How can a small helical protein hold on to a surface of strands and loops, where aromatic rings, hydroxyl groups and charges sit side by side? It has to bury the greasy parts while replacing the hydrogen bonds that polar groups give up when they leave water. Our target is a DUF281 domain-containing protein from Caenorhabditis japonica, possibly just one domain of it. Every structure and binding effect here is a computed estimate, and none has been measured.

Target sequence: MHSLIEFFILTCLLASTEQCLKTLPPEEIYITSTTIMFETTTVNLCNDCDIEEIIQDQGGNKVVPNDIRNELEDGCIKTYVQCYNEDLYGCLFVKLYAESGENTEQIGNFVTTSADGVLNCDKDGTYFSGNVKNIRTIYCIFNGCKHNR

Starting binder, a 93-residue minibinder: SLLDALDALIDAAAADEGFTPMAVGSLRRTVKKLRKIEKRLIDAIEDGDPDEAEEELEDFLLVLGFFYIDYVTPPGIARERRRELRRKRRRRQ

The predicted pose of the binder on its target:
Amino acid sequence: MHSLIEFFILTCLLASTEQCLKTLPPEEIYITSTTIMFETTTVNLCNDCDIEEIIQDQGGNKVVPNDIRNELEDGCIKTYVQCYNEDLYGCLFVKLYAESGENTEQIGNFVTTSADGVLNCDKDGTYFSGNVKNIRTIYCIFNGCKHNR
Amino acid sequence: SLLDALDALIDAAAADEGFTPMAVGSLRRTVKKLRKIEKRLIDAIEDGDPDEAEEELEDFLLVLGFFYIDYVTPPGIARERRRELRRKRRRRQ
């Protein structure tokens, strides 16, 4: 029992060293665009996004994100969201979705116990994440979960 | 102890740019679950309840498996970020 657990942890360490070589810089493209925008007379609403407008309870199996942190990056709102449930050991998936118009797309990242995402505030005052623009709603889906006792 | 070793692994992950703060937070919550299960396992052994002890050990091993998967598998953040960077590099041609 103990030696198997220690063996798994040693294997985990060896695999993890390869991940360190793949660190990437932050979203450089967004930073460049934000810098340019401070020099115009056009109204920039990138400080005007409100996370409460897009996390309204949708009912059913759609879970409202339960960890939200706002930051300002070059005067623009950047919002971090996460879903987790302490009553669950883990799941087949926990995924964060964004609705934009008629489309719904998975955004951000997940592990077996949580999903997280980064939302940027666009100059028109709407949230986006990666290629998903004009986000109207976000929510999480927990599927295939093992409940703790 | 084993769980102290897992916390040390998480401290190392927190210094690694390949792990996001939210992924590190998820690993820390998982170790907290392992500590609660360990306490129930010890209590079951002290109470002389082998059926309960076996259940707690099975839960401990399950949750340890979730820790292992989350630690060795790159978070979905890194995968999505790599796809975005590849698409942008192709457009710069």
């Amino acid at each position: 029992m103990h030696s198997l657990i220690e063996f798994f942890i040693l294997t985990c360490l060896l695999a993890s060293t390869e991940q360190c070589l793949k660190t990437l810089p932050p979203e450089e493209i967004y930073i460049t665009s934000t810098t340019i925008m401070f020099e115009t007379t056009t109204v920039n609403l990138c400080n005007d996004c409100d996370i409460e407008e897009i996390i309204q309870d949708q009912g059913g199996n759609k879970v409202v994100p339960n960890d939200i942190r706002n930051e300002l990056e070059d005067g623009c709102i950047k919002t971090y969201v996460q879903c987790y449930n302490e009553d669950l050991y883990g799941c087949l998936f926990v995924k964060l979705y964004a609705e934009s118009g008629e489309n719904t797309e998975q955004i951000g990242n997940f592990v077996t116990t949580s999903a997280d995402g980064v939302l940027n505030c666009d100059k028109d005052g709407t949230y986006f994440s990666g290629n998903v623009k004009n986000i109207r709603t976000i929510y999480c889906i927990f599927n295939g979960c093992k409940h703790n006792r | 102890s084993l769980l102290d070793a897992l916390d040390a692994l998480i401290d190392a992950a927190a210094a690694d740019e390949g792990f996001t703060p939210m992924a590190v937070g998820s690993l820390r919550r998982t170790v907290k679950k392992l500590r609660k299960i360990e306490k129930r396992l010890i209590d079951a052994i002290e109470d002389g309840d082998p059926d309960e002890a076996e259940e707690e050990l099975e839960d401990f091993l399950l949750v340890l498996g979730f820790f292992y998967i989350d630690y060795v598998t790159p978070p979905g953040i890194a995968r999505e970020r790599r796809r975005e960077l590849r698409r942008k590099r192709r457009r710069r041609q």

The binder meets the target with its second and third helices. Each variant is compared with the parent sequence, meaning the best design so far.

## Variant 1: positions 16 and 80

The binder's Asp16 lies in a loop with no steady target contact, and Glu80, in helix 3, only grazes the target's Asn109. Do Asp16→Gly and Glu80→Arg disrupt association?

Result: Yes, association is predicted to suffer, and the parent stays. No reliable pose emerges. Glycine may loosen the loop and arginine reverses a charge, but we cannot separate the two.

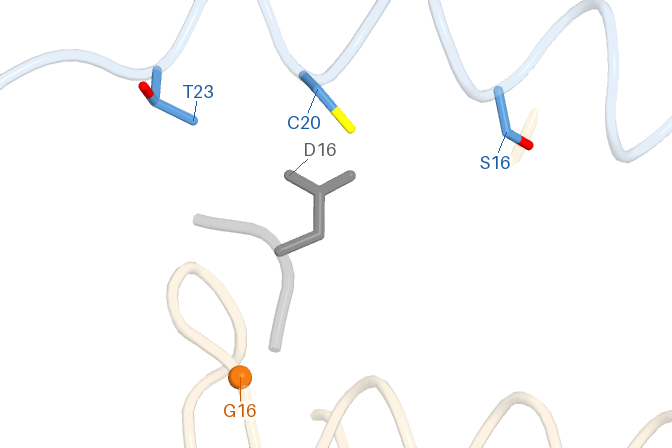
Asp16→Gly, overlaid on the parent's pose near target Ser16, Cys20 and Thr23, with the old side chain gray, the new one orange and target residues blue. Here and below, any dashes link polar atoms that lie close in one sampled model; the text counts only contacts that most of the models share.

## Variant 2: positions 16 and 72

The binder's Val72, in helix 3, rests against the target's Cys12, while Asp16 has no regular partner. Would Asp16→Trp with Val72→Ile change binding?

Result: Yes, modelled binding is weaker, so neither is kept. Again the placement is uncertain. Both side chains grow, but without a trustworthy pose we cannot say whether crowding is responsible.

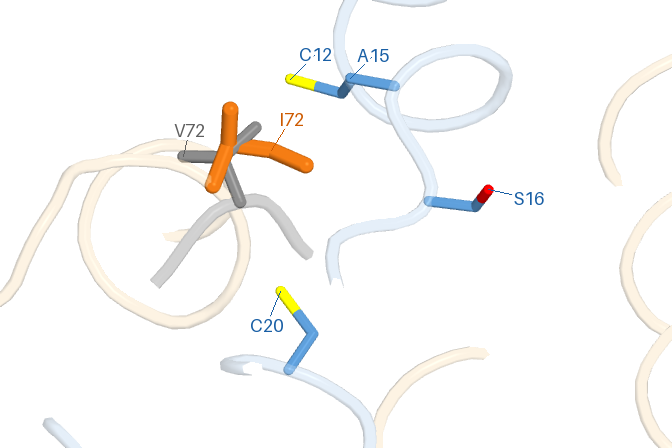
Val72→Ile with target Cys12, Ala15, Ser16 and Cys20.

## Variant 3: positions 69 and 73

In binder helix 3, Ile69 brushes the target's Thr112, and Thr73 makes no lasting contact. What affinity change do we expect from Ile69→Thr and Thr73→Val?

Result: A predicted increase, and this becomes the parent sequence. The binder shifts, Thr69 packs against Thr112, and Val73 remains off the target. The binder's Arg40 also ceases to lie near the target's like-charged Arg149. Closer packing and less repulsion may both help, though neither substitution is tested alone.

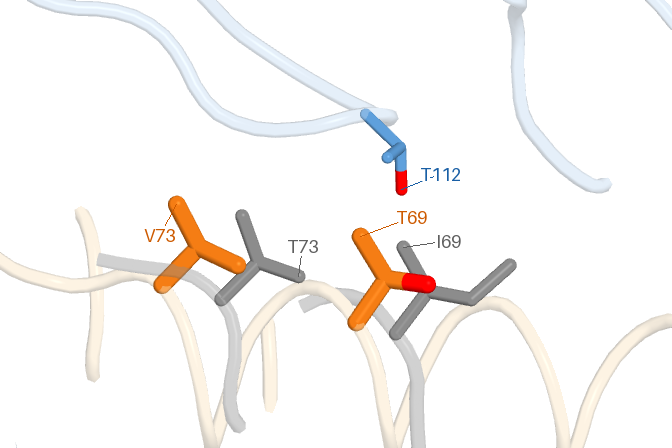
Ile69→Thr and Thr73→Val with target Thr112.

## Variant 4: positions 70 and 90

The binder's Asp70, in helix 3, packs against target Val111 and Thr112 and hydrogen-bonds to both the backbone and side chain of Thr112. Arg90, farther along, has no steady contact. Asp70→Ser with Arg90→Leu: good or bad for binding?

Result: Bad, with a large predicted drop and no dependable pose. We keep the parent. Serine is probably too short to reproduce the aspartate's bonds, although Leu90 may contribute.

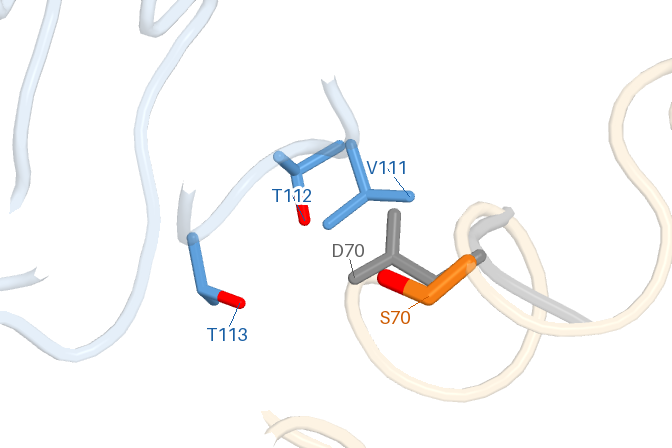
Asp70→Ser, overlaid on the parent's pose, with target Val111, Thr112 and Thr113.

## Variant 5: positions 55 and 88

In binder helix 3, Glu55 forms a salt bridge with target Arg149, and Lys88 has no consistent partner. Do Glu55→Trp and Lys88→Phe disrupt association?

Result: Yes, computed association weakens, and both are dropped. Trp55 lies against Arg149, while Phe88 finds no partner. As the pose shifts, binder Met22 trades target Gln82 for Val111, and binder Ser26 loses its bond to target Ser114. A ring may be a poor replacement for an opposite charge here.

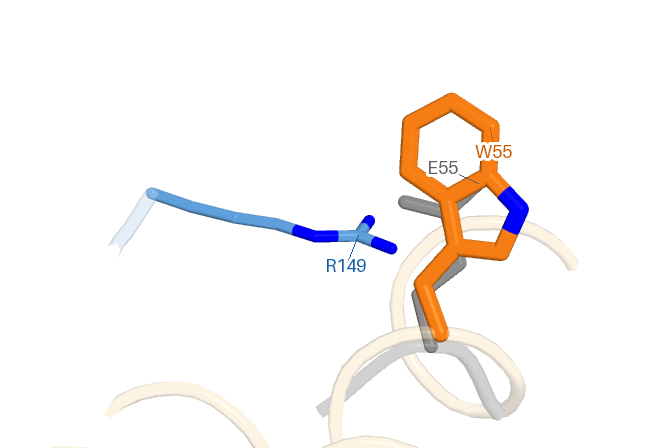
Glu55→Trp with target Arg149.

## Variant 6: position 74

In the current parent, Pro74 of helix 3 has no steady hold on the target. Would Pro74→Tyr make the binder bind any differently?

Result: Yes, far more strongly in the prediction, and we carry it forward. Tyr74 packs against target Phe110 and Val111 and hydrogen-bonds to the backbone of Leu92. Tyrosine seems suited to this spot because its ring covers nonpolar surface while its hydroxyl can satisfy a backbone group. Removing proline may also steady the helix.

The binder settles differently too. Its Met22 and Ser26 now reach target Val111, and its Arg29 bonds to Thr113, while the Ser26 bond to Ser114 and the Arg29 contact with Tyr84 disappear.

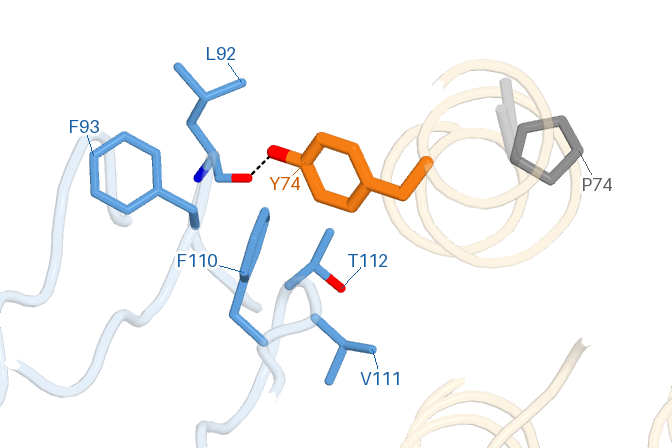
Pro74→Tyr, with the old binder overlaid on the new pose, beside target Leu92, Phe110 and Val111.

## Variant 7: position 26

The binder's Ser26, in helix 2, nestles against target Val111 and Thr113 and hydrogen-bonds to the latter. What is the expected affinity change for Ser26→Asn?

Result: A large predicted decrease, so serine stays. Asn26 keeps the bond to Thr113 and adds one to Ser114, but no longer packs against Thr113. Two other binder hydrogen bonds vanish, from Arg29 to target Thr113 and from Lys33 to the backbone of target Tyr89. The larger amide may fit this close approach poorly.

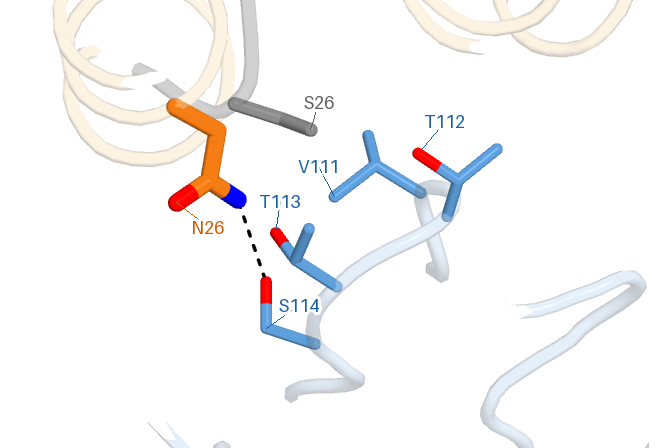
Ser26→Asn with target Val111, Thr112, Thr113 and Ser114.

## Variant 8: positions 29 and 62

The binder's Arg29, in helix 2, hydrogen-bonds to target Thr113 and Ser114, and Leu62, in helix 3, leans on target Lys146. Are Arg29→Glu and Leu62→Ile good or bad news for binding?

Result: Good news, as predicted affinity rises and we have a new parent. In a shifted pose, Glu29 packs against Thr113 without those hydrogen bonds, and Ile62 still meets Lys146. The contacts do not explain the gain, and either substitution could be behind it.

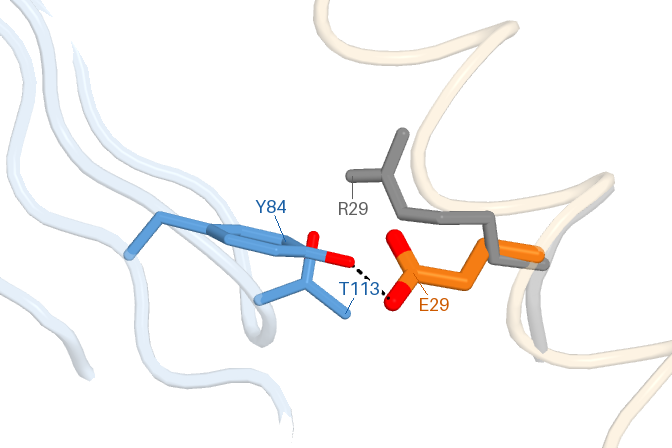
Arg29→Glu, with the old binder overlaid on the new pose, beside target Tyr84 and Thr113.

## Variant 9: positions 26 and 29

Binder Ser26 and Glu29 both touch target Thr113, with Ser26 also bonding to it and contacting Val111. Do Ser26→Asn and Glu29→Arg disrupt association?

Result: Yes, severely in the prediction, and the parent stands. Asn26 keeps serine's contacts, but Arg29 only skims target Ser114. The pose moves, bringing binder Asp59 against target Arg149 and breaking Lys33's bond to the Tyr89 backbone. Since Asn26 was costly on its own, this says little about position 29.

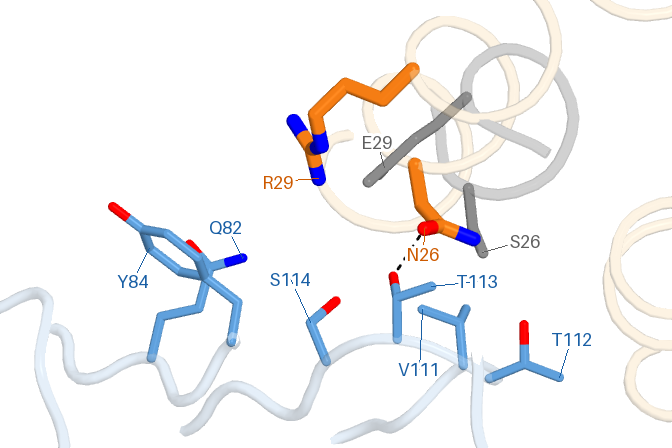
Ser26→Asn and Glu29→Arg with target Val111, Thr113 and Ser114.

## Variant 10: positions 19 and 55

The binder's Phe19 sits in a loop without steady target contact, and Glu55 pairs with target Arg149. Would Phe19→Trp and Glu55→Leu alter binding?

Result: Yes, it is expected to be weaker, so we keep neither. Trp19 gains no partner, and Leu55 hardly reaches Arg149. As with Trp55, the lost salt bridge is the likely cause, though both variants carry a second substitution.

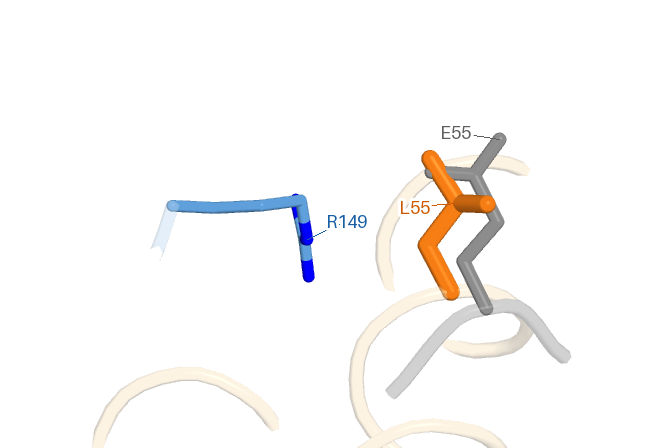
Glu55→Leu with target Arg149.

## Variant 11: positions 26 and 68

Binder Ser26 still sits against target Val111 and Thr113, bonding to Thr113, while Tyr68 in helix 3 now has no stable contact. What should Ser26→Asn with Tyr68→Glu do to affinity?

Result: A steep computed decrease, and the parent is retained. The pose shifts, yet Asn26 keeps the same partners and Glu68 has none, so contacts offer no explanation. Every variant with Asn26 has fared much worse, which suggests that size matters here.

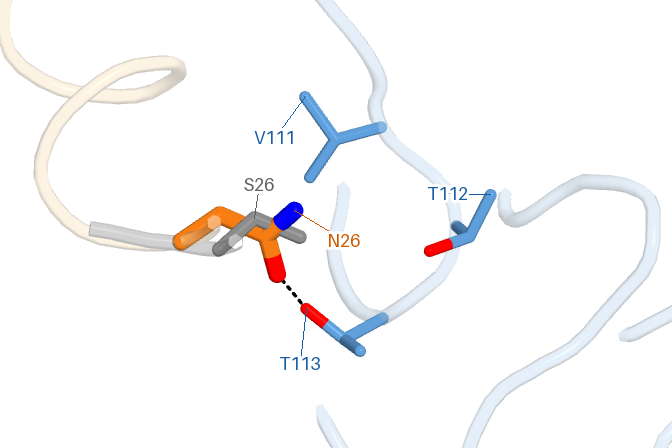
Ser26→Asn with target Val111, Thr112 and Thr113.

## Variant 12: positions 19 and 66

The binder's Phe66, in helix 3, lies against target Tyr89, Gly90, Cys91, Thr112 and Lys146, whereas Phe19 has no regular contact. Phe19→Asn with Phe66→Arg: help or harm?

Result: Harm, with predicted binding falling sharply and no credible pose. Both are discarded. Arginine would probably bury a charge near the positive Lys146, and losing Phe19 might also unsettle the binder's fold.

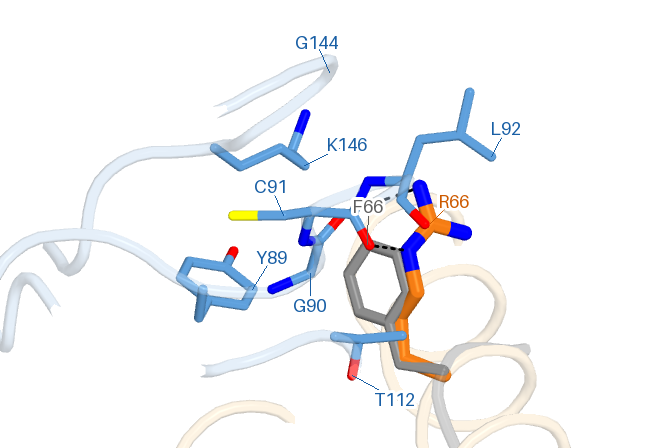
Phe66→Arg with target Tyr89, Gly90, Cys91, Thr112 and Lys146.

## Variant 13: position 70

Binder Asp70 packs against target Thr112 and hydrogen-bonds to its backbone and side chain. Does Asp70→Asn disrupt association?

Result: Yes, greatly, according to the prediction, so aspartate stays. Asn70 makes the same contacts, which leaves chemistry as the likely explanation. A charged carboxylate can accept stronger hydrogen bonds than a neutral amide, and serine lacked that charge too.

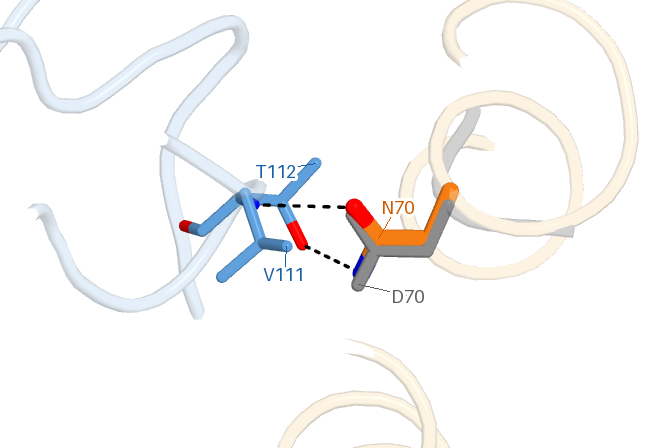
Asp70→Asn with target Val111 and Thr112.

## Variant 14: positions 66 and 89

Binder Phe66 covers the target patch from Tyr89 to Cys91, plus Thr112 and Lys146. The binder's Arg89, in helix 3, has no steady contact. Would Phe66→Trp and Arg89→Phe change binding?

Result: Yes, modelled binding is weaker, and the parent remains. Trp66 touches the same residues, and Phe89 gains no partner. The patch may tolerate a larger ring better than a charge while fitting phenylalanine best, but position 89 could also account for the loss.

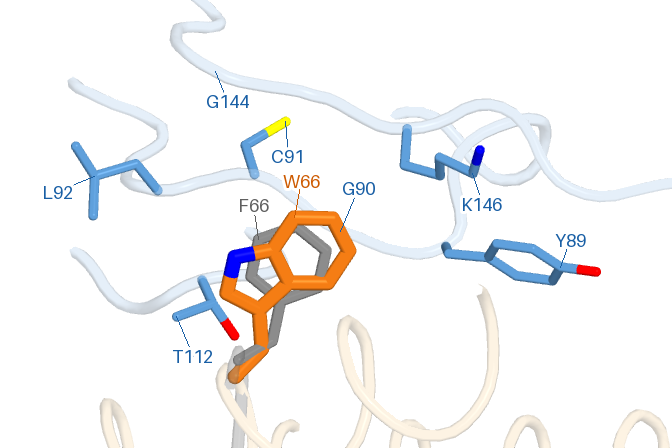
Phe66→Trp with target Tyr89, Gly90, Cys91, Thr112 and Lys146.

## Variant 15: positions 68 and 79

Neither Tyr68 nor Arg79, both in binder helix 3, holds a steady target contact. What affinity change do we expect from Tyr68→Phe and Arg79→Ala?

Result: A large predicted decrease, and neither is adopted. The pose shifts, but neither new residue engages the target. Contacts do not explain this, though the old side chains may support the binder's own shape.

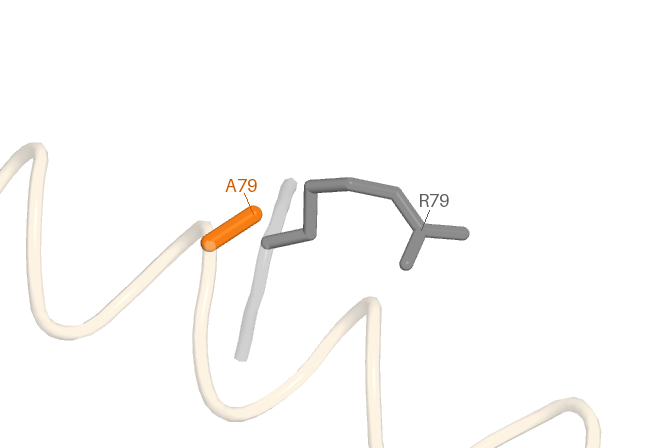
Arg79→Ala, with the old binder overlaid on the new pose and no target residue near enough to draw.

## What does this target want?

The best design is variant 8, which carries Arg29→Glu, Leu62→Ile, Ile69→Thr, Thr73→Val and Pro74→Tyr. It is predicted to bind far better than the start, with a confidently modelled interface.

Final binder: SLLDALDALIDAAAADEGFTPMAVGSLRETVKKLRKIEKRLIDAIEDGDPDEAEEELEDFLIVLGFFYTDYVVYPGIARERRRELRRKRRRRQ

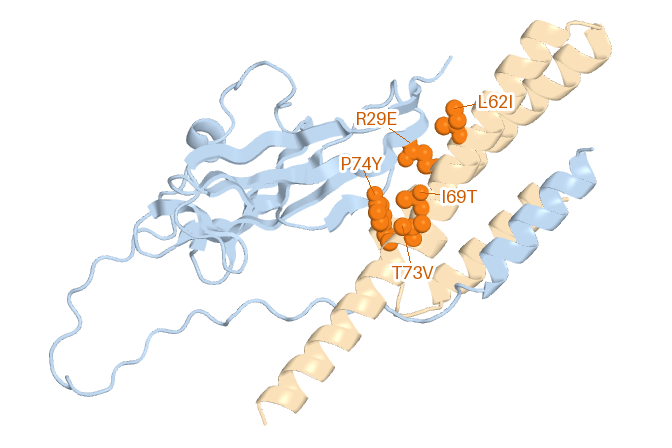
The final complex, with the target pale blue, the binder pale orange and side chains that differ from the start as orange spheres.

The predictions favor two aromatic anchors on the binder: Tyr74, covering target Phe110 and Val111 while bonding to the Leu92 backbone, and Phe66, on the patch beside target Tyr89. They favor a charged Asp70 at target Thr112 and a small Ser26 at Thr113. Binder Glu52, Glu55 and Glu56 supply negative charge for target Arg149, as Asp59 does for Lys146.

Binder Glu29, Ile62 and Thr69 add packing, though each arrived with another substitution. The modelled interface also includes binder Met22 against the target strands around Val111 and Asp116, and binder Lys33, Ile37, Arg40 and Val63 around target Tyr89, none of which was varied.

The predictions argue against asparagine at binder position 26 and a neutral side chain at 70. Less certainly, they disfavor nonpolar residues at 55 and arginine or tryptophan at 66. Even residues with no steady target contact, such as Tyr68 and Arg79, should not be assumed free to change.